Designing a minibinder against a lasso peptide biosynthesis B2 protein

The target was a lasso peptide biosynthesis B2 protein from Gammaproteobacteria, or possibly one domain of it. Its binding site combined helices, strands and the loops joining them.

Target sequence: MLRKLKTFQALPSEQKRLFLQAYRLLGTMRFAILTRKFKSLVSGLELHREAYEQQPLTEEDLATAHQIGWAVRKAAQFTPWQSTCLVQVLAAQHMLYQRGIAGAFYLGATNAGKSEQQQTLSAHAWLKCNRDFITGEPGHEQFTVVSTFSWL

The starting binder had 65 residues: MSAYAFQFLHTFLTEGGEVIIKNGKLFVRDGDKELSKEEFLELAKKKLSKEDYEEFYEWLEKQIN

A model of the two together, with the target as the first chain:
Amino acid sequence: MLRKLKTFQALPSEQKRLFLQAYRLLGTMRFAILTRKFKSLVSGLELHREAYEQQPLTEEDLATAHQIGWAVRKAAQFTPWQSTCLVQVLAAQHMLYQRGIAGAFYLGATNAGKSEQQQTLSAHAWLKCNRDFITGEPGHEQFTVVSTFSWL
Amino acid sequence: MSAYAFQFLHTFLTEGGEVIIKNGKLFVRDGDKELSKEEFLELAKKKLSKEDYEEFYEWLEKQIN
């Protein structure tokens, strides 16, 4: 605890601010996922049922997107609630949208092991800006995209 | 599968549920309680609109078969 607090205090002010915003949004999005219909949470987003190619971002926007990704992933390590991949995607999407930074997130389900007699169903969500992963990169390749949402 | 059905599946799996497909049969557990396929589908019906449930059902059947 004390070591983590000292590390946080040494961070640049902008990183501290992003971390605190992400921490609060992870709570807000956890609560929203449990209490609201998903349709209302994504009502302002564009749904794609097919492959979607994102447009390029400025270097400044992409750098900011990566800072947001860092903040969300780091804050998720310290929340007392379950900051699942979907919670992280929604928190990051909110932070990106607030700053006018375009992106897309992907909802995937696995049929891994379908060539075997047994499979365990699994679900994952990840977010990209342009070609870069912002949240949810580890293991994403094991999932088949079932829906994509974009903004801006 | 619809994005709205995805929320149901993801929440079920992250809140202590497990769904296994073995030899064309569905094995579902909700925490310590086993559920039949029919009981699992009833949970989905309660959480999803008719349209979203139908998309979930079709997707699930593709995974089983």

The binder's first helix lay against target residues including F38, L86, L107 and A123. Its first strand paired with the target's backbone at Q119 and L121, and W59 in its third helix rested on the target's A109 and L121. All structures and binding effects described here were computed, and none was measured. Edits always refer to the binder, and each mutant was built from the best design so far and compared with it.

The first mutant carried N23M, and its predicted affinity was on par with the starting design. In a binder loop, N23 had only grazed the target's Q117, and methionine just brushed E116 and Q117. Neither side chain engaged the target firmly, and the edit was not kept.

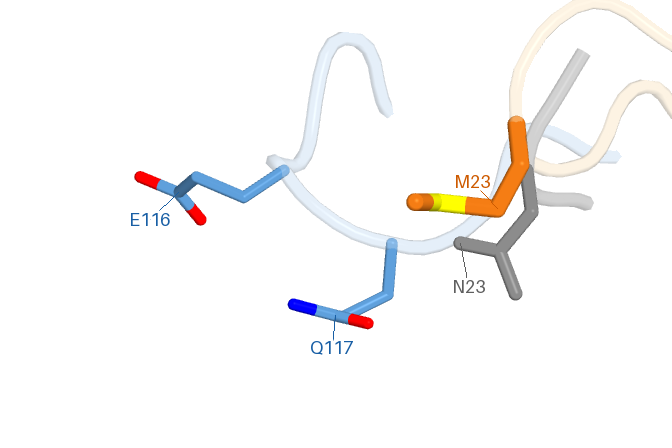
N23M is shown beside target residues E116 and Q117, with the old side chain in gray, the new one in orange and the target's residues in blue. In every panel, a dashed line is a polar contact in that particular model; the description keeps to bonds found in a majority of the models.

With M1I at the binder's amino terminus, computed affinity fell sharply. Methionine had packed against the target's V146. Isoleucine did so too and added a backbone hydrogen bond to S147, so the contacts did not explain the loss. Methionine stayed.

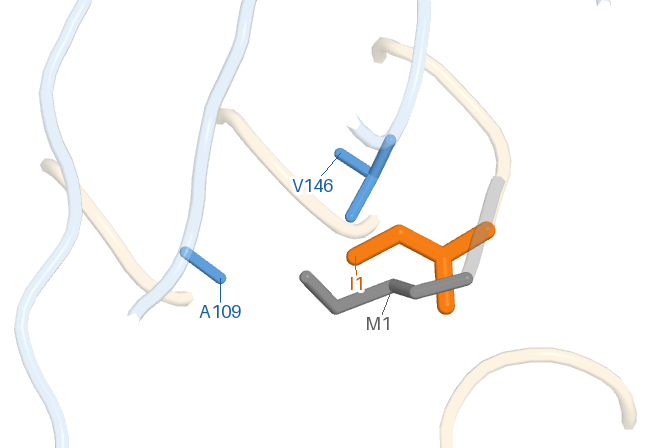
M1I is shown with target residues A109 and V146.

The L13K mutant showed poorer predicted binding. In the first helix, leucine had rested on the target's S122. Lysine touched and hydrogen bonded to both S122 and the backbone of L121, but binder Q7 lost its hydrogen bond to the target's I33 backbone, and binder E15 lost its salt bridge with R30. These distant losses may have outweighed the local gains.

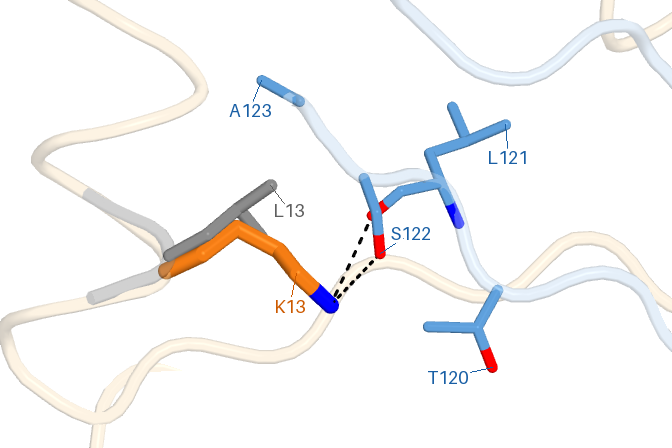
L13K is shown with target residues T120, L121, S122 and A123.

When M1W, T14E, K22T and W59F were modeled together, the complex was greatly destabilized, and no reliable binding pose emerged. The original residues had touched the target at V146 (M1), Q82 and T84 (T14), Q118 (K22), and A109 and L121 (W59). With so much of the interface altered, no single edit could be blamed.

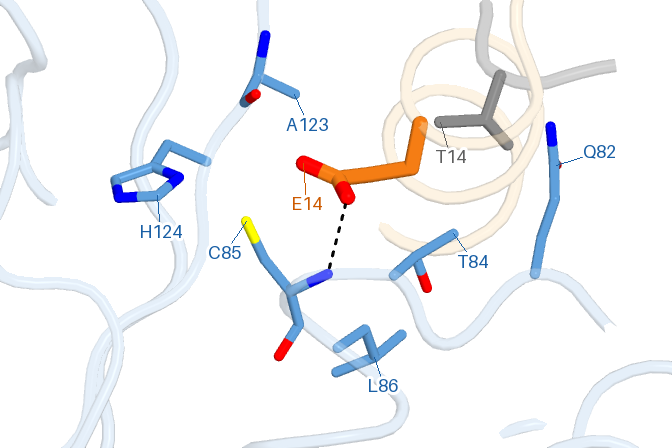
T14E is shown with target residues Q82, T84, C85, L86, A123 and H124.

Y4N was predicted to bind better than the starting design. Near the beginning of the first helix, tyrosine had packed against the target's F38 and K39, whereas asparagine hydrogen bonded to their backbone. A small amide probably suited this exposed main chain better than a bulky ring. Elsewhere, binder F6 gained contact with the target's V146 and binder E55 formed a salt bridge with R49, although contacts with C85 and Q118 lapsed. This mutant became the best design so far.

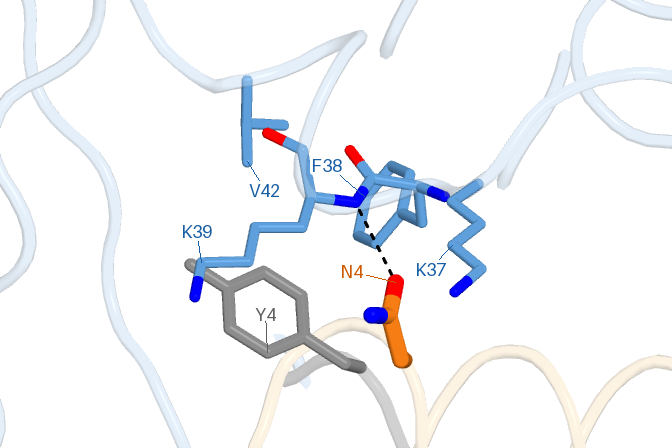
Y4N is shown with target residues K37, F38, K39 and V42.

In silico, the affinity of the E55D mutant was about level with the best design so far. The shorter aspartate, in the third helix, gave up the salt bridge with the target's R49 and found no lasting partner. That ion pair evidently contributed little, as is common for charges exposed to water. Glutamate was retained.

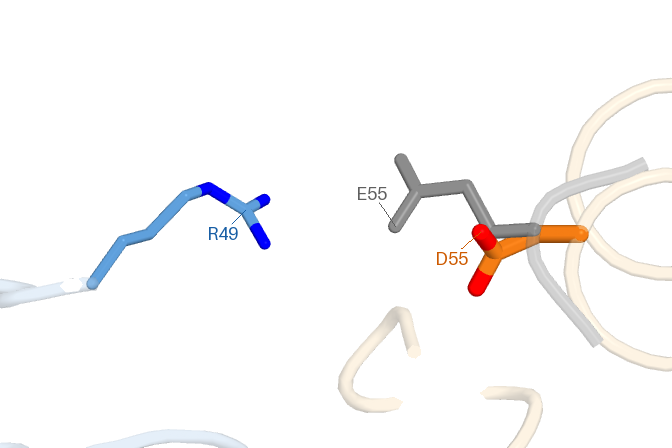
E55D is shown with target residue R49.

The edit T11L increased predicted affinity. Threonine, in the first helix, had made no persistent contact, but leucine reached the target's I33. Pairing these nonpolar side chains plausibly helped, as may leucine's greater preference for helices. Binder H10 also gained a hydrogen bond to the target's T84 and K22 regained Q118, while some packing by F6 and H10 was lost. T11L was carried forward with Y4N.

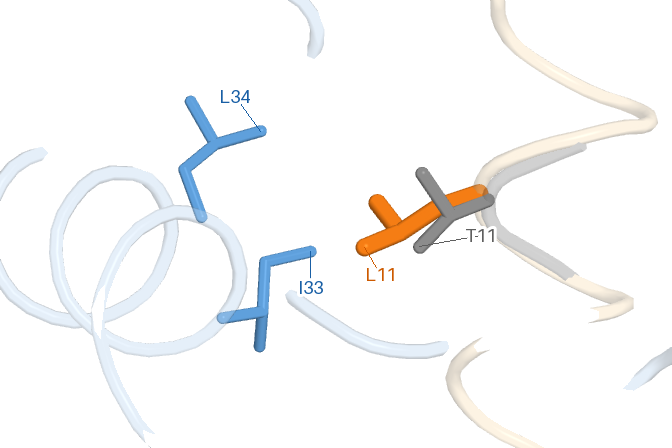
T11L is shown with target residues I33 and L34.

The F6Q mutant showed far poorer computed binding and could not be placed on the target with confidence. From the first helix, phenylalanine had lain against the target's L86, L107 and A123. Polar glutamine would be a poor partner for this hydrophobic patch, suggesting that the ring served as an anchor.

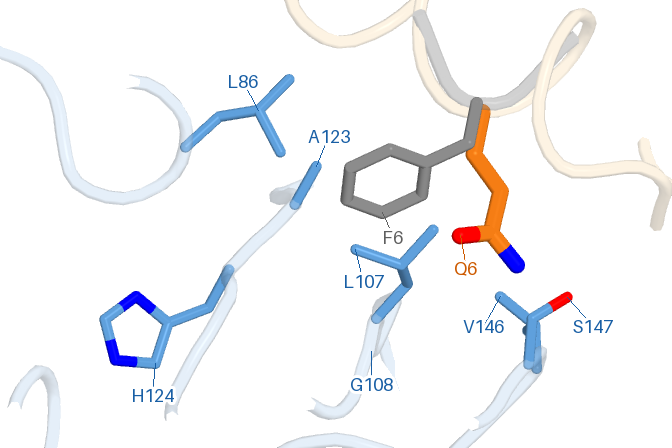
F6Q, with the mutant laid onto the earlier design's pose, is shown with target residues including L86, L107, A123 and V146.

When A3L, F6L, E55D and K62L were modeled together, the complex was strongly destabilized. The binder shifted on the target. L3 left the F38 contact that alanine had made and only skimmed L47 and R49, while L6 gave up phenylalanine's hydrophobic patch and merely grazed V146. Positions 55 and 62 lost their faint contacts, and binder N4 lost its hydrogen bond to F38. Crowding at position 3 or loss of the ring at position 6 could have caused the shift, but the effects were not separated.

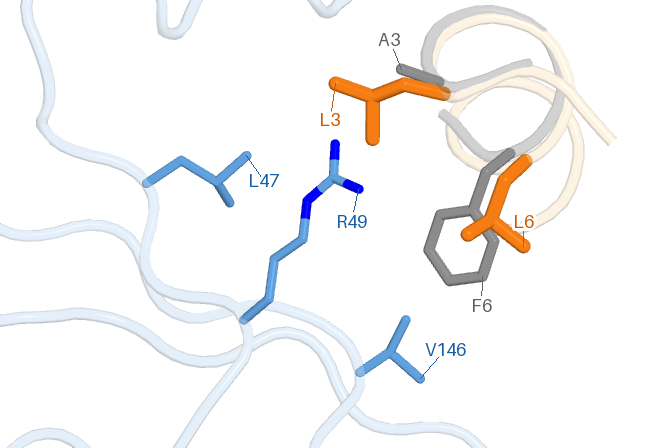
F6L and A3L, with the old binder laid onto the new pose, are shown with target residues L47, R49 and V146.

A mutant combining H10Y, T14H, V19M and Q63M was predicted to bind better than the best design so far. In the first helix, Y10 preserved histidine's hydrogen bond to the target's T84, packed on C85 and L86, and added a hydrogen bond to the L86 backbone. H14 traded threonine's contact with T84 for a hydrogen bond to the A123 backbone. M19 maintained the strand pairing with L121, and M63, in the third helix, touched T110 as well as A112. Binder N23 also formed a backbone hydrogen bond with Q117. The longer side chains may have reached more of the target, but the gain belonged to the set, and all four edits were carried forward.

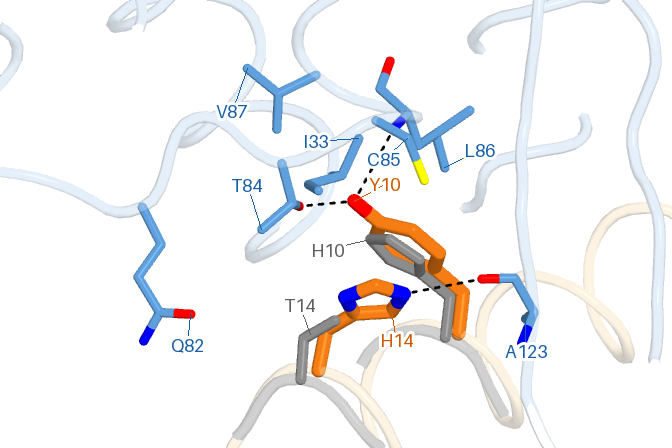
H10Y and T14H are shown with target residues including T84, C85, L86 and A123.

In silico, the affinity of a mutant with A3D, N4Y, K22L and M63S declined steeply. No trustworthy pose was found. A3D put a charge where alanine had nestled against the target's F38 and K39, and N4Y reversed an earlier gain by removing the amide beside their backbone. M63S shortened a side chain that had rested on T110 and A112, whereas K22 had had little contact to lose. Several of these changes could have contributed.

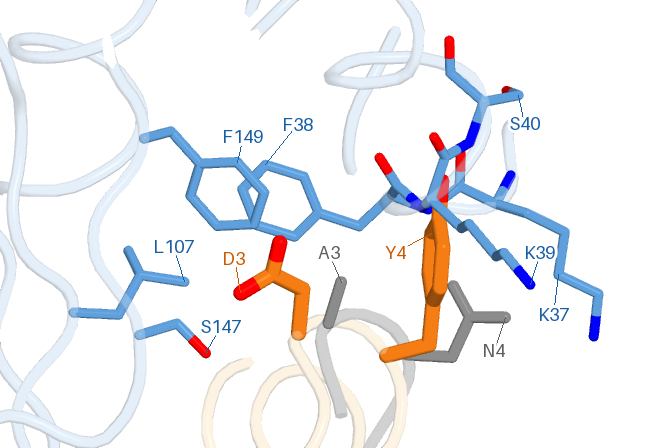
A3D and N4Y, with the mutant laid onto the earlier design's pose, are shown with target residues including K37, F38, K39 and F149.

With A3S, E15D, M19F and N23L, predicted affinity dropped a long way. S3 still touched the target's F38 but no longer K39, L23 lost the backbone pairing with Q117, and binder M1 lost a backbone hydrogen bond it had acquired with S147. D15 kept the salt bridge with R30, and F19 stayed paired with L121. These modest changes did not clearly account for so large a decline.

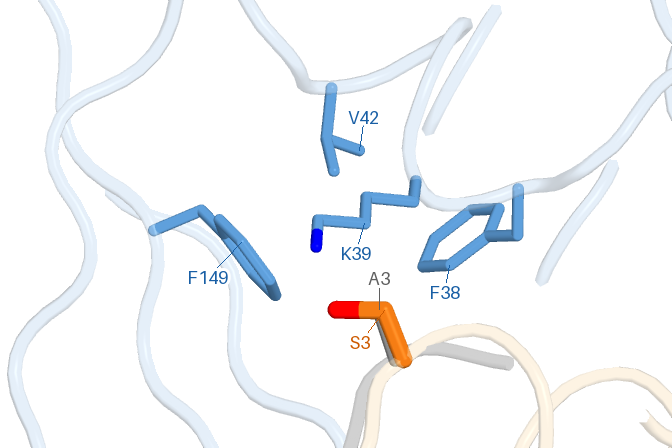
A3S is shown with target residues F38, K39, V42 and F149.

The mutant with A5D, L11Y, L13N and M19V showed much poorer predicted binding. Position 5 remained clear of the target. Y11 still packed on the target's I33 and added a hydrogen bond to its backbone, N13 still touched S122, and V19 still paired with L121. However, binder M1, A3 and N4 lost contacts with S147, K39 and K37, respectively. Aspartate and asparagine favor helices less than the residues they replaced, so the first helix may have suffered, though this was not tested separately.

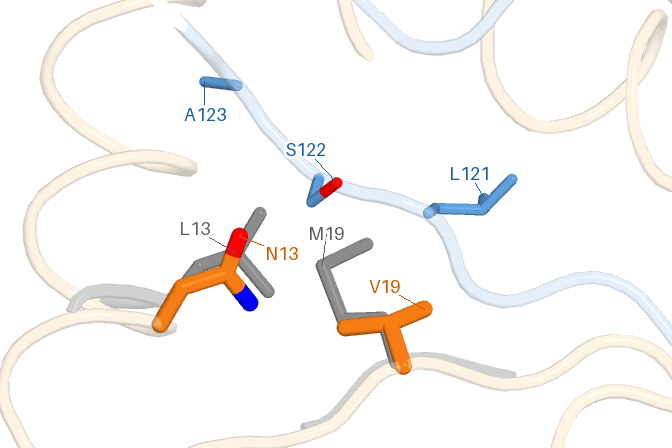
M19V and L13N are shown with target residues L121, S122 and A123.

When N23M was modeled again, now on the best design so far, the stability of the complex was essentially unaffected. The backbone hydrogen bond with the target's Q117 gave way to a glancing contact, which suggested that this end of the strand pairing was dispensable. Asparagine remained.

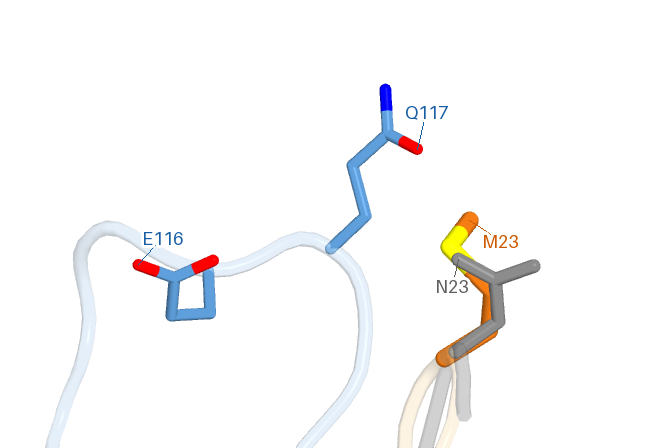
N23M is shown with target residues E116 and Q117.

A3P was predicted to bind about as well as the best design so far. Proline kept alanine's contacts with the target's F38 and K39 and also touched F149. It is compact and is often accommodated in the first turn of a helix, which may explain the tolerance. The edit was not adopted.

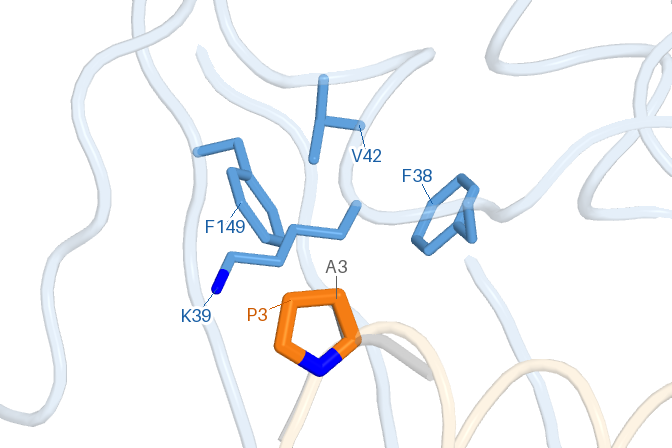
A3P is shown with target residues F38, K39, V42 and F149.

In silico, Y10W, L11I, M19F and I21V together lowered affinity severely. W10 packed on the target's T84, L86 and A123 but lacked tyrosine's hydrogen bonds. I11 scarcely reached I33, and binder H14 lost its hydrogen bond to A123. F19 and V21 preserved the strand pairing. The lost contacts pointed toward the first helix, without singling out an edit.

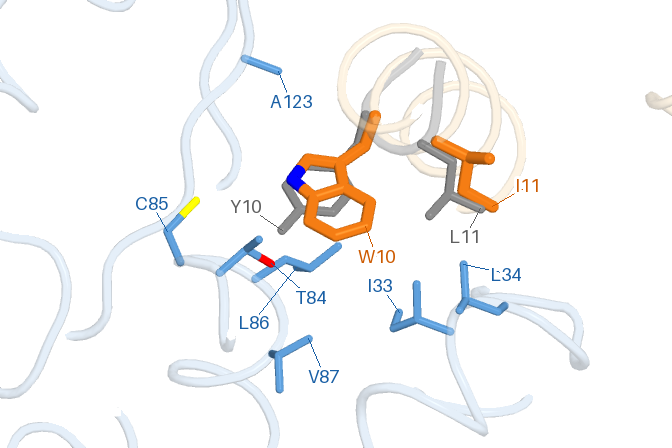
Y10W and L11I are shown with target residues including I33, T84, L86 and A123.

With H14Y, computed affinity roughly matched the best design so far. Tyrosine kept histidine's hydrogen bond to the target's A123 backbone and added packing on T84 and C85, while binder N23 lost its pairing with Q117. Either polar ring appeared able to serve here, and histidine was kept.

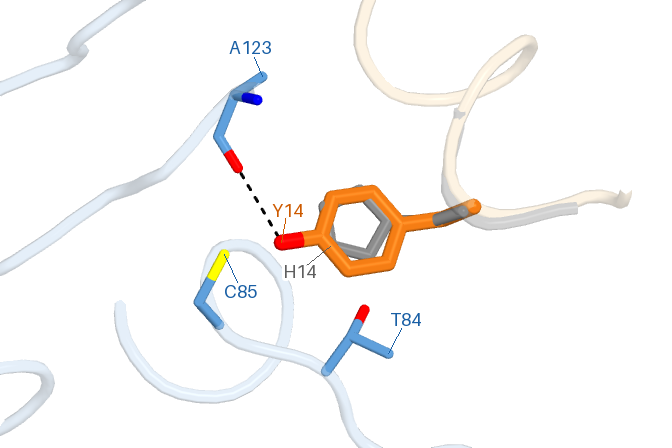
H14Y is shown with target residues T84, C85 and A123.

The mutant with N4Q, L13G, H14S and I20H showed far weaker predicted binding. Q4 retained the hydrogen bonds to the target's F38 and K39 backbone, and H20, like isoleucine, touched Q118. G13 lost contact with S122, and S14 gave up the A123 hydrogen bond for a light touch on Q82. Shrinking these neighbors, one to helix-weakening glycine, was a plausible but unproven cause.

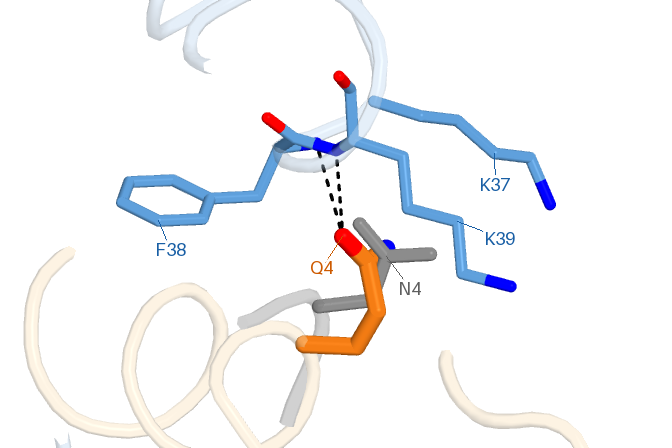
N4Q is shown with target residues K37, F38 and K39.

When Y10L was modeled, the complex was destabilized. Leucine packed on the target's L86 and A123 but lost the C85 contact and the hydrogen bonds to T84 and the L86 backbone. As a lone edit, it suggested that this position needed tyrosine's polar tip or reach in addition to nonpolar packing. Tyrosine stayed.

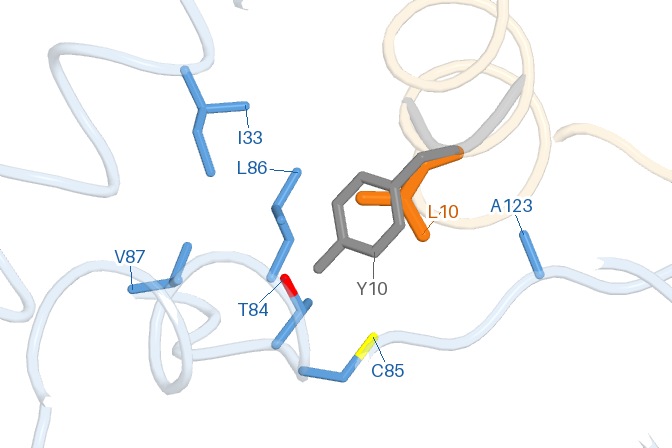
Y10L is shown with target residues including T84, C85, L86 and A123.

The best design overall carried Y4N, H10Y, T11L, T14H, V19M and Q63M. Its interface was modeled with confidence, and it was predicted to bind far better than the starting design.

Final sequence: MSANAFQFLYLFLHEGGEMIIKNGKLFVRDGDKELSKEEFLELAKKKLSKEDYEEFYEWLEKMIN

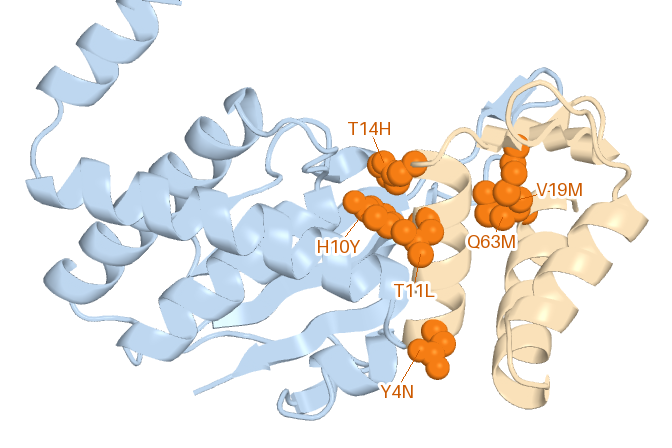
The whole final complex is shown with the target in pale blue, the binder in pale orange and the side chains that differ from the start as orange spheres.

For this target, the predictions favored a binder whose first helix combined hydrophobic packing with hydrogen bonds to the target's backbone. The clearest preferences were for asparagine at binder position 4 beside the target's F38 and K39, phenylalanine at 6 against L107 and A123, tyrosine at 10 reaching T84 and L86, and leucine at 11 on I33. Methionine was preferred at 1 and leucine at 13. Position 3 accepted compact alanine or proline, and position 14 accepted histidine or tyrosine bonded to the A123 backbone.

The favored design also retained binder Q7 against the target's backbone, E15 paired with R30, the strand pairing through M19 and I21, and W59 and M63 packed near A109 and A112, although their individual contributions were not isolated. Edits at 23 and 55 made little difference. The predictions argued against isoleucine at 1, polar glutamine at 6, a side chain unable to hydrogen bond at 10, and lysine at 13, whose new local contacts came at the expense of others.